A tryptophan in a largely nonpolar helical surface was the landmark of this site on FliS, a flagellar secretion chaperone from Gammaproteobacteria. A 70-residue minibinder lay against the site with an N-terminal loop and three helices. All structures and mutational effects were computed, and none was measured experimentally.

Target sequence: MSYGVKAYKAVGVKDDLAVADPHRVIQLLMQGALENIAKAKGAIERKDFAVKSATISKAMAIVSALQNSLDMEAGGEISDNLWSLYDFMINHLILASRESSLDKLNDILGILLTIKSAWDQIPVADREKGYQLQAQKQQQLAVGT

Starting binder: MPKKLDLDNPEDRKIIKEMLEKFVEAIKKYMELREKDPEAEEAFYKLYGSNLGKDEESQEKMIKILLENQ

A model of the two together, with the target as the first chain:
């Protein structure tokens, strides 16, 4: 039973996401982190500390994935800054969980909403052009090397 | 090099605000130039490189995390 459920998830959902736009994957990650932090706030208000811990751990995993996705060579200062912002959010989530702090969760929401709002402004047409340019540069490097 | 930030340090609070403003302005600048300027092409590549990961393996890792933390 558990093997069959695992195999089903790996095939069906993975295939759907394998064709997803990389920009969209990042949007979904940011949205998922926001939703988990919102759930953690509600859990703190209800004193449901098991849900608080679970949702904060999920938010931390998502923000860590965003941080690990950064291309520190290609992005320069922007990647350095995002890395530092994500690192701060992860450490702040740990403190928010230990203190059951709504204020610290609100700090993290503010930062993440600012990043997501800017990321969401990139039009679909520009996303296609970016993929083409990235492929062309990789092809040029392979020929020159 | 990335900096470690501490919210208990008031200067780090200012740095966080400045980092956010720089990211927002980078997106805004790209949006103003994207169809009219050859240099926008390079800026767009740098922006995508910083946020889409380095390769297919990085994207697969992001998808796995998304599935596991819904």
């Amino acid at each position: 039973m558990s093997y069959g459920v695992k195999a089903y998830k790996a095939v069906g959902v993975k295939d759907d996401l394998a064709v997803a736009d990389p920009h969209r994957v990042i949007q979904l990650l940011m949205q998922g982190a926001l939703e988990n932090i919102a759930k953690a706030k509600g859990a703190i208000e209800r004193k449901d500390f098991a849900v608080k811990s679970a949702t904060i751990s999920k938010a931390m995993a998502i923000v860590s994935a965003l941080q690990n996705s950064l291309d520190m060579e290609a992005g320069g200062e922007i990647s350095d800054n995002l890395w530092s912002l994500y690192d701060f959010m992860i450490n702040h989530l740990i403190l928010a969980s230990r203190e059951s702090s709504l204020d610290k969760l609100n700090d993290i929401l503010g930062i993440l909403l600012t990043i997501k709002s800017a990321w969401d402004q990139i039009p679909v047409a520009d996303r296609e052009k970016g993929y083409q340019l990235q492929a062309q540069k990789q092809q040029q490097l392979a020929v020159g090397t | 090099m990335p900096k470690k930030l501490d919210l208990d340090n008031p200067e780090d609070r200012k740095i966080i605000k400045e980092m956010l403003e720089k990211f927002v302005e980078a997106i805004k600048k790209y949006m103003e130039l994207r169809e009219k300027d050859p240099e926008a092409e390079e800026a767009f590549y740098k922006l995508y490189g910083s946020n889409l990961g380095k390769d297919e393996e990085s994207q697969e890792k992001m998808i796995k995390i998304l599935l596991e933390n819904q």

Each mutant was compared with the parent, the best design up to that point. Mutations were always in the binder and came in pairs, so their individual contributions could only be inferred.

## Mutant 1

The first pair examined was p.Tyr30Lys with p.Tyr48Gln: predicted binding worsened. Binder Lys30 lost the tyrosine's contact with FliS Asp126, despite its complementary charge. In helix 2, binder residue 48 left FliS Arg127 for Ile26, Tyr86 and Trp119, forming hydrogen bonds to Ser69, Tyr86 and the Leu66 backbone. The binder shifted, and these bonds apparently did not repay the rearrangement.

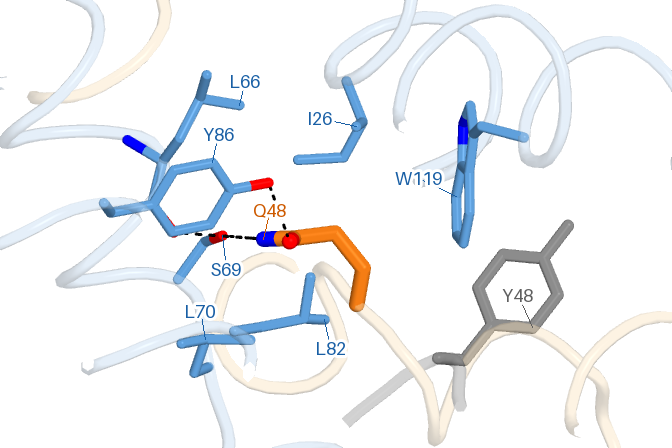
The p.Tyr48Gln site near FliS Ser69, Tyr86 and Trp119, with the old binder overlaid on the new pose (old side chain gray, new orange, target blue). The close-ups each come from a single predicted structure, whose polar contacts are dashed; a bond that most other predictions lack is treated as absent in the text.

## Mutant 2

Introducing p.Tyr45Lys and p.Glu60Lys made predicted binding essentially no different, and the parent was kept. Binder position 45 lost its contact with FliS Lys137, while position 60 had no stable partner with either charge. The tyrosine thus seemed dispensable in this parent.

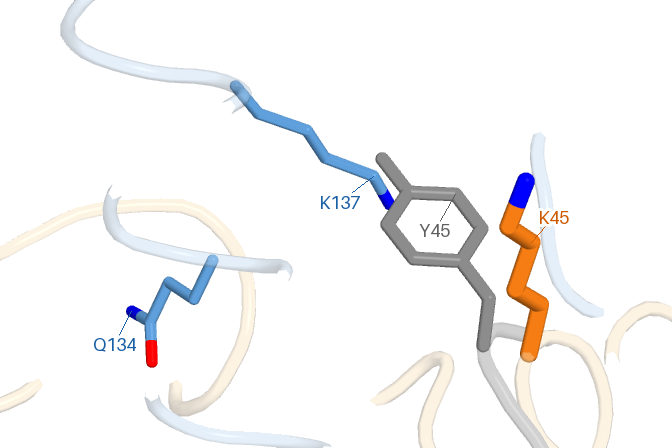
The p.Tyr45Lys site beside FliS Gln134 and Lys137.

## Mutant 3

The computed effect of p.Met19Gln and p.Phe23Ile on binding was negative. In helix 1, binder Phe23 had spanned FliS Ile78, Leu82, Ile115 and Ala118, whereas the smaller isoleucine reached only Leu82. Binder Gln19 retained FliS Asn81 and Leu85 but lost Ser84. Reduced bulk and added polarity probably suited this hydrophobic surface poorly.

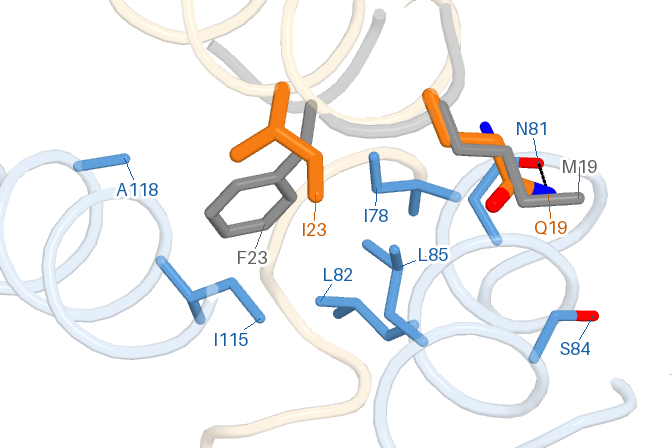
The p.Phe23Ile and p.Met19Gln sites against FliS Ile78, Leu82, Leu85 and Ile115.

## Mutant 4

Next came p.Pro2Met with p.Lys22Phe: modelled binding worsened. Binder Pro2 had rested on FliS Met72, Asp80 and Trp83. Methionine held none of them, and the loop's backbone hydrogen bonds to FliS Asp80 and Ser84 disappeared, perhaps because proline's rigidity had positioned it. Binder Phe22 lay against FliS Glu77 and Ile78 but could not replace the lysine's salt bridge to Glu77.

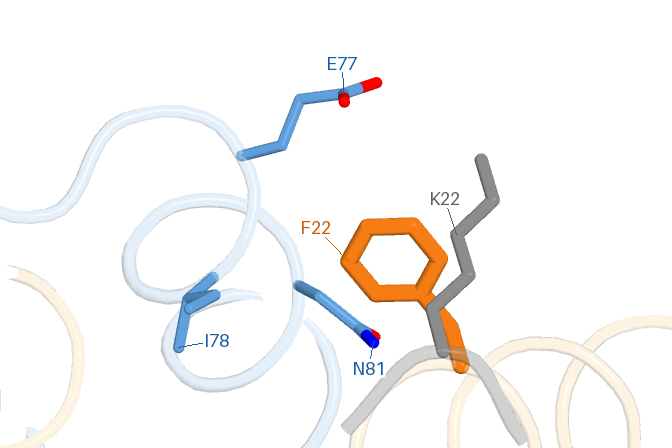
The p.Lys22Phe site with FliS Glu77, Ile78 and Asn81.

## Mutant 5

Together, p.Tyr30Lys and p.Leu52Ile made predicted binding weaker. Binder residue 30 left FliS Asp126 and only grazed Ile78. The β-branched binder Ile52 kept FliS Pro22 but exchanged Trp119 for Val25, Ile26 and Ser69. The binder changed position in both mutants containing p.Tyr30Lys, suggesting, without proving, that this mutation disturbed its seating.

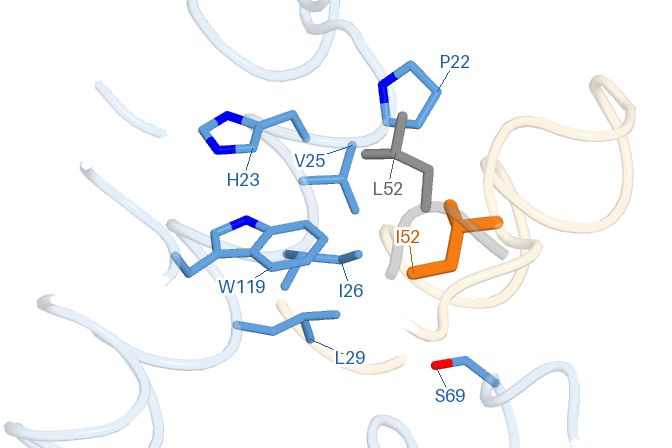
The p.Leu52Ile site among FliS Pro22, Val25, Ile26 and Trp119.

## Mutant 6

The effect of p.Glu41Tyr and p.Tyr48Leu on modelled binding was about neutral, and neither was retained. Binder residue 41 lost FliS Leu133, while residue 48 moved from FliS Arg127 to Trp119. Leucine against the indole ring may have offset the losses, which included binder Asn51's contact with that same ring.

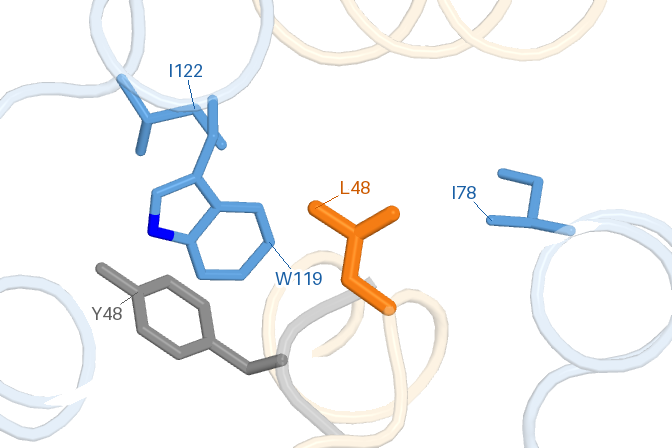
The p.Tyr48Leu site near FliS Ile78, Trp119 and Ile122, with the old binder overlaid on the new pose.

## Mutant 7

The pair assessed here was p.Tyr48Gln and p.Asn51Met: predicted binding improved, and this mutant became the parent. Binder Met51 kept the asparagine's contact with FliS Trp119 and also reached Leu82, plausibly because a longer, nonpolar side chain suited those neighbours. Binder Gln48 left FliS Arg127, lay against Trp119 and hydrogen-bonded to the Asp126 backbone. The same glutamine had found mostly different partners in mutant 1, so its value appeared to depend on context.

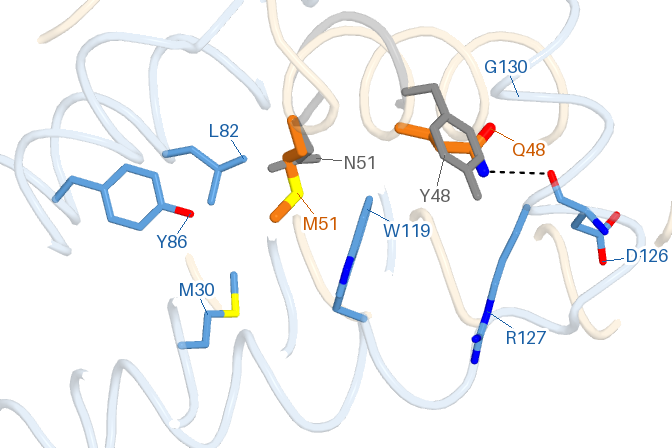
The p.Tyr48Gln and p.Asn51Met sites with FliS Leu82, Trp119 and Asp126.

## Mutant 8

Adding p.Lys3Ile and p.Tyr45Arg made computed binding weaker. Binder residue 3 kept its hydrogen bond to FliS Ser84, which required only its backbone. In the new parent, binder Tyr45 covered FliS Lys129, Gly130 and Leu133, but arginine merely brushed Leu133. The salt bridge from binder Glu41 to FliS Lys129 and the bond from binder Gln48 to FliS Asp126 also broke, suggesting that the ring now helped seat helix 2.

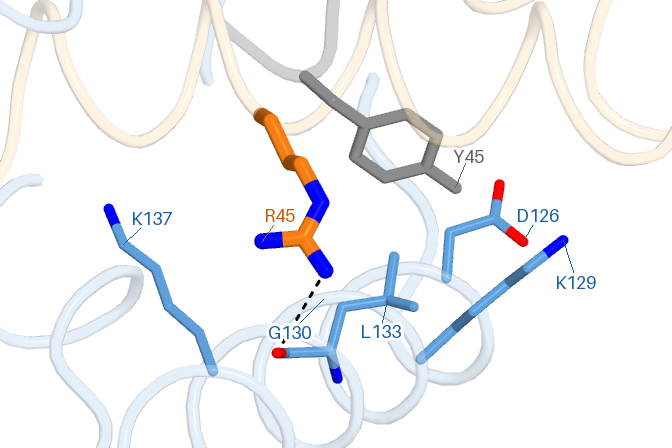
The p.Tyr45Arg site facing FliS Lys129, Gly130 and Leu133.

## Mutant 9

The predicted effect of p.Pro2Tyr and p.Leu47Glu on binding was negative. Binder Glu47 preserved the leucine's contact with FliS Ile78 and added hydrogen bonds along the backbone from Gly76 to Ser79. However, binder Tyr2 lost FliS Asp80 and Trp83, and the loop's backbone bonds vanished, as in mutant 4. Releasing that loop may have outweighed the new bonds.

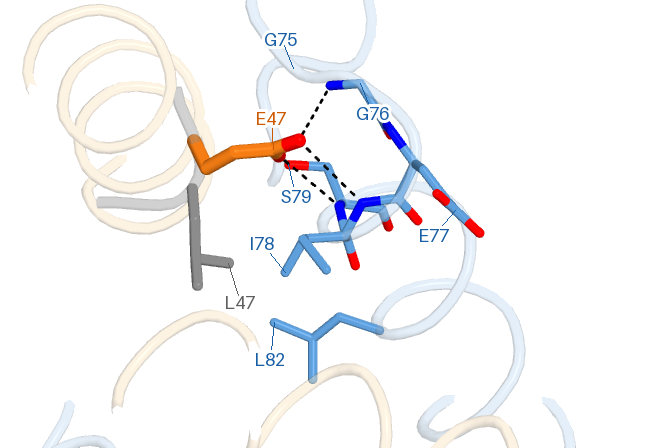
The p.Leu47Glu site alongside FliS Gly75 through Ser79.

## Mutant 10

This mutant combined p.Leu7Pro with p.Ser50Glu: computed binding worsened. Binder Pro7 kept FliS Phe88 and His92 and added Leu95. Binder Glu50 retained the backbone pairing with FliS Asp71 and a hydrogen bond to Ser79, but nearby binder Lys54 lost its bonds to FliS Asn68 and Ser69. Placing a carboxylate beside the target's aspartate may have been unfavorable.

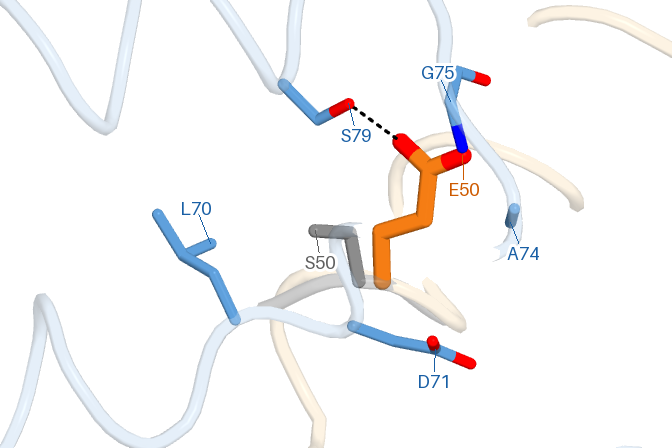
The p.Ser50Glu site near FliS Asp71, Ala74 and Ser79.

## Mutant 11

The mutations p.Met51Glu and p.Glu60Gln made modelled binding weaker. Binder residue 51 abandoned FliS Leu82 and Trp119 for Ser69, ending near the like-charged Asp71, and the binder was displaced. Because binder position 60 still had no lasting contact, the likelier cause was a charge where the target offered hydrophobic partners.

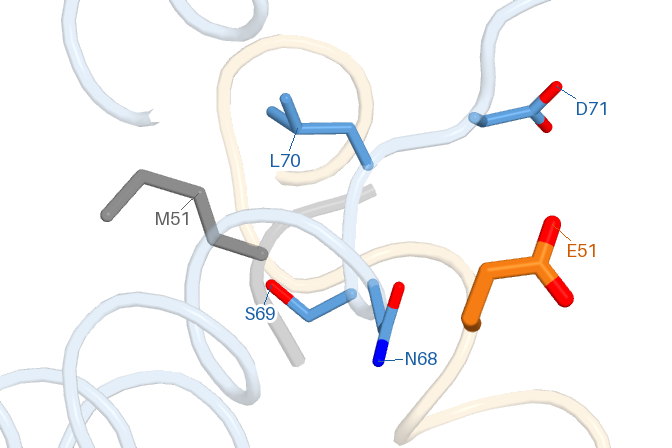
The p.Met51Glu site by FliS Ser69 and Asp71, with the old binder overlaid on the new pose.

## Mutant 12

The effect of p.Asp55Tyr and p.Ile65Leu on predicted binding was strongly negative. Binder loop residue 55, formerly just within reach of FliS Gln138, now lay on Pro22 and Val25. In helix 3, binder Leu65 kept FliS Ile62 but traded Leu29 and Ala65 for Ala61. Binder Gln48 also lost FliS Trp119, so either change in shape may have disturbed packing well beyond its own position.

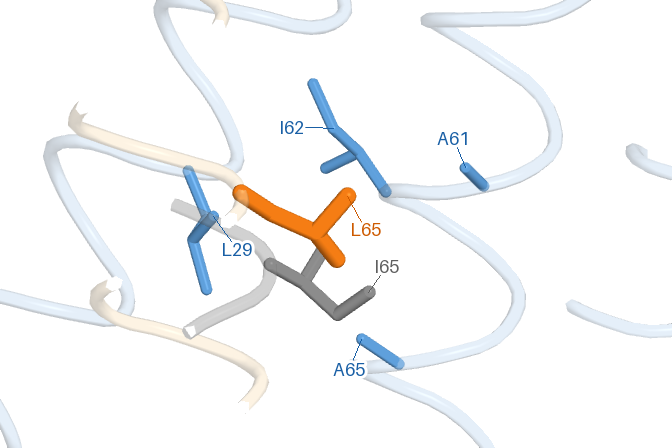
The p.Ile65Leu site among FliS Leu29, Ala61, Ile62 and Ala65.

## Mutant 13

Helix 1 received p.Leu20Met and p.Ile27Lys: predicted binding worsened greatly. Binder Leu20 had nestled among FliS Leu85, Ile111, Thr114 and Ile115, and binder Ile27 against FliS Ala118 and Ile122. The mutant could not be placed reliably, leaving no new contacts to explain the result. Forcing lysine against a nonpolar patch was one possible cause.

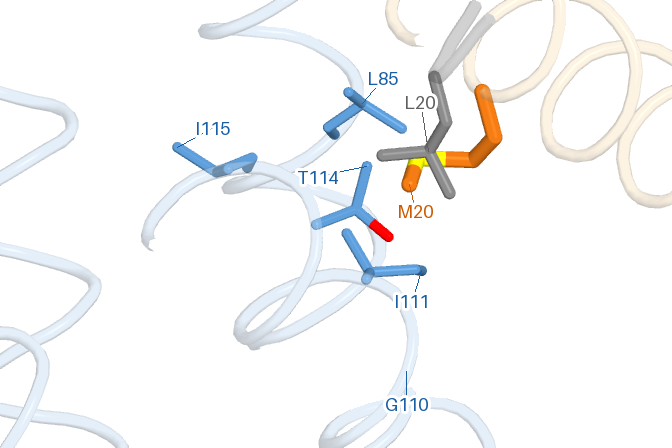
The p.Leu20Met site with FliS Leu85, Ile111, Thr114 and Ile115.

## Mutant 14

In helix 3, p.Glu56Pro and p.Ile63Arg made little difference to computed binding, and the parent stood. Binder Pro56 settled against FliS Gln138, which the glutamate had only skimmed. Binder Arg63 maintained the contact with FliS Val25, presumably through its aliphatic stem. Binder Tyr30 lost FliS Asp126 without evident net cost.

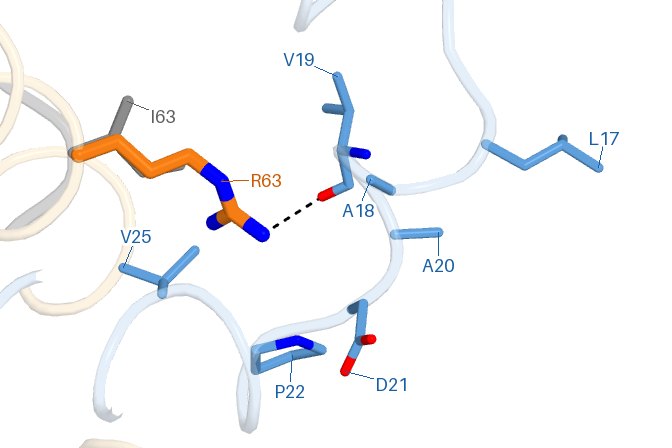
The p.Ile63Arg site near FliS Leu17, Pro22 and Val25.

## Mutant 15

The modelled effect of p.Tyr45Glu and p.Leu52Phe on binding was severely negative. Binder Glu45 lost FliS Lys129 and Gly130 and scarcely reached Leu133. Binder Phe52 kept FliS Pro22 and Gln134 but lost Trp119 and Tyr131, while binder Gln48 parted from FliS Trp119 and Asp126. Removing one ring and introducing another where leucine had fitted probably loosened helix 2.

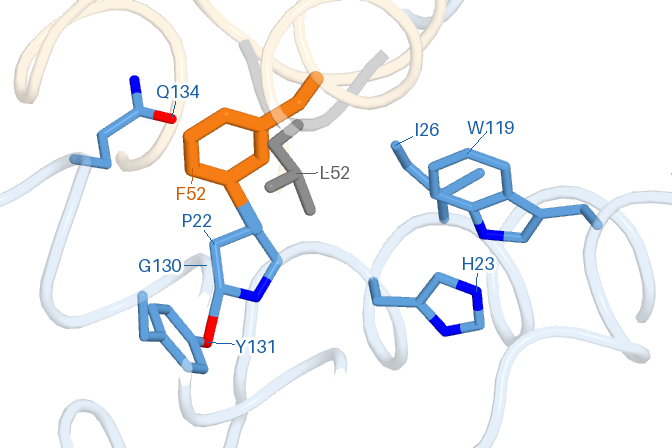
The p.Leu52Phe site among FliS Pro22, Trp119, Tyr131 and Gln134.

## Mutant 16

The pair considered here was p.Leu7Pro and p.Ile65Val: predicted binding improved, and both were carried forward. Binder Pro7 retained FliS Phe88 and His92, while the smaller binder Val65 kept FliS Ile62 and Ala65 but released Leu29. Elsewhere, binder Leu47 gained FliS Trp119, and binder Gln59 gained FliS Pro22. Proline may have stiffened the loop, though it had not ensured a gain in mutant 10, and valine preserved the β-branching that leucine had lacked in mutant 12.

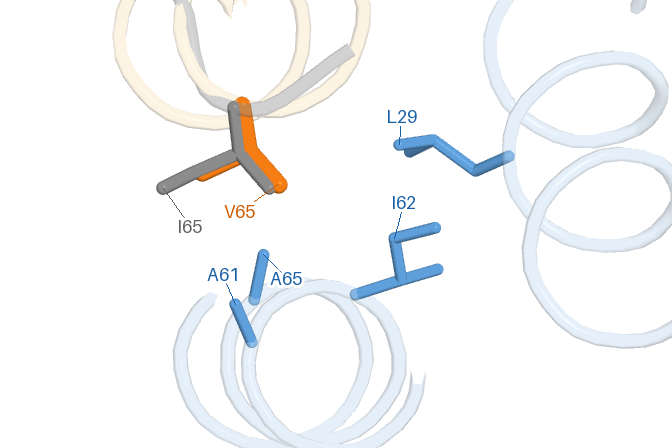
The p.Ile65Val site facing FliS Leu29, Ile62 and Ala65.

## Mutant 17

Near the termini, p.Lys4Gln and p.Gln70Tyr made modelled binding weaker. Binder residue 4 stayed on FliS Trp83. Binder residue 70, previously unengaged, met FliS Gln31 and Gly32 and hydrogen-bonded to Glu35. The contacts gave no clear explanation, although those just acquired by binder Leu47 and Gln59 were lost.

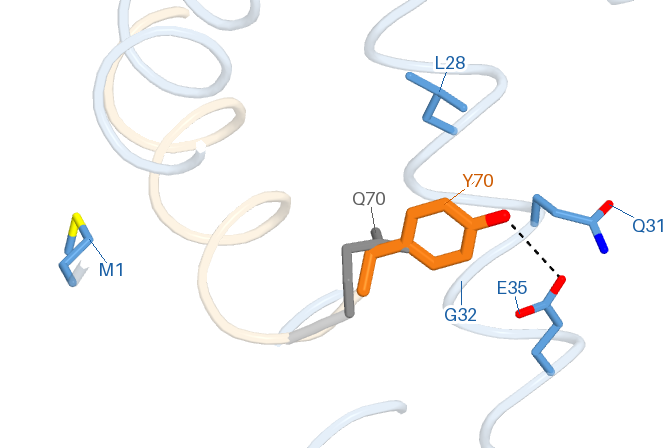
The p.Gln70Tyr site beside FliS Gln31, Gly32 and Glu35.

## Mutant 18

The effect of p.Leu52Pro and p.Glu56Lys on computed binding was strongly negative. Binder Leu52 had bridged FliS Pro22, Trp119 and Tyr131, whereas proline only grazed Gln134. Binder residue 56 lost just a marginal contact with FliS Gln138. Proline, short and lacking an amide hydrogen, probably both vacated the pocket and distorted the end of helix 2, where binder Ser50 lost its backbone pairing with FliS Asp71.

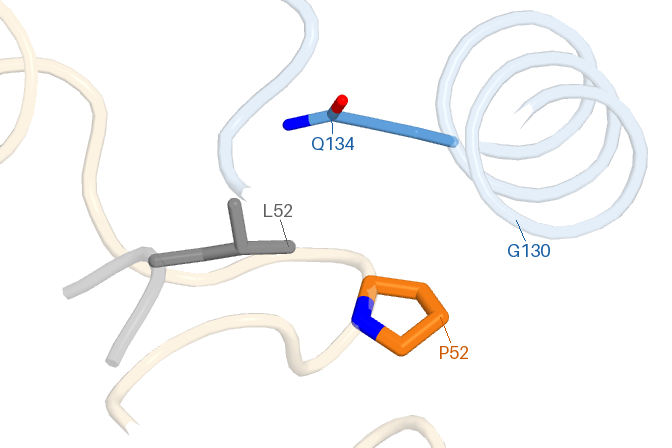
The p.Leu52Pro site near FliS Gly130 and Gln134, with the old binder overlaid on the new pose.

## Final design and target preferences

Mutant 16 was the best design overall. It carried p.Leu7Pro, p.Tyr48Gln, p.Asn51Met and p.Ile65Val, and was predicted to bind far better than the starting design.

Final binder: MPKKLDPDNPEDRKIIKEMLEKFVEAIKKYMELREKDPEAEEAFYKLQGSMLGKDEESQEKMIKVLLENQ

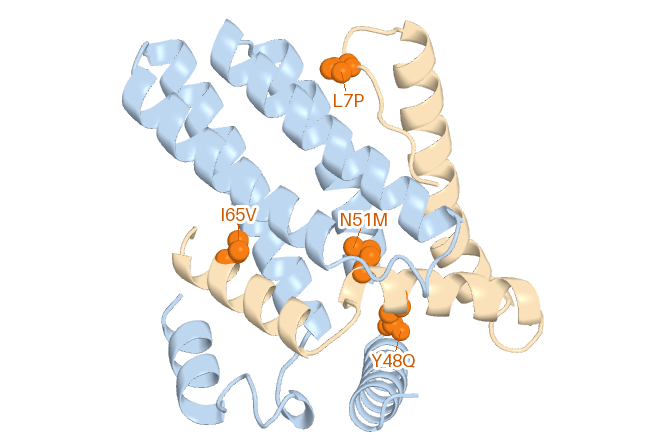
The final complex, with FliS in pale blue, the binder in pale orange and side chains differing from the start as orange spheres.

The predictions favored surrounding FliS Trp119 with binder Leu47, Gln48, Met51 and Leu52, combining nonpolar packing with a glutamine bonded to the target backbone, and supported by binder Tyr45. On helix 1, they favored hydrophobic Met19, Leu20, Phe23 and Ile27, with Lys22 paired to FliS Glu77. They also favored prolines at binder positions 2 and 7, against FliS Trp83 and Phe88 respectively, and a small β-branched residue at binder position 65, against FliS Ile62 and Ala65.

Binder positions 60 and 63 appeared tolerant of positive charge. With the caveat that every mutation had a partner, the predictions disfavored charge at binder positions 27, 30, 50 and 51, a smaller residue at 23, and replacement of Pro2, Leu52 or, once Gln48 and Met51 were present, Tyr45. They generally favored preserving established packing over adding hydrogen bonds at its expense.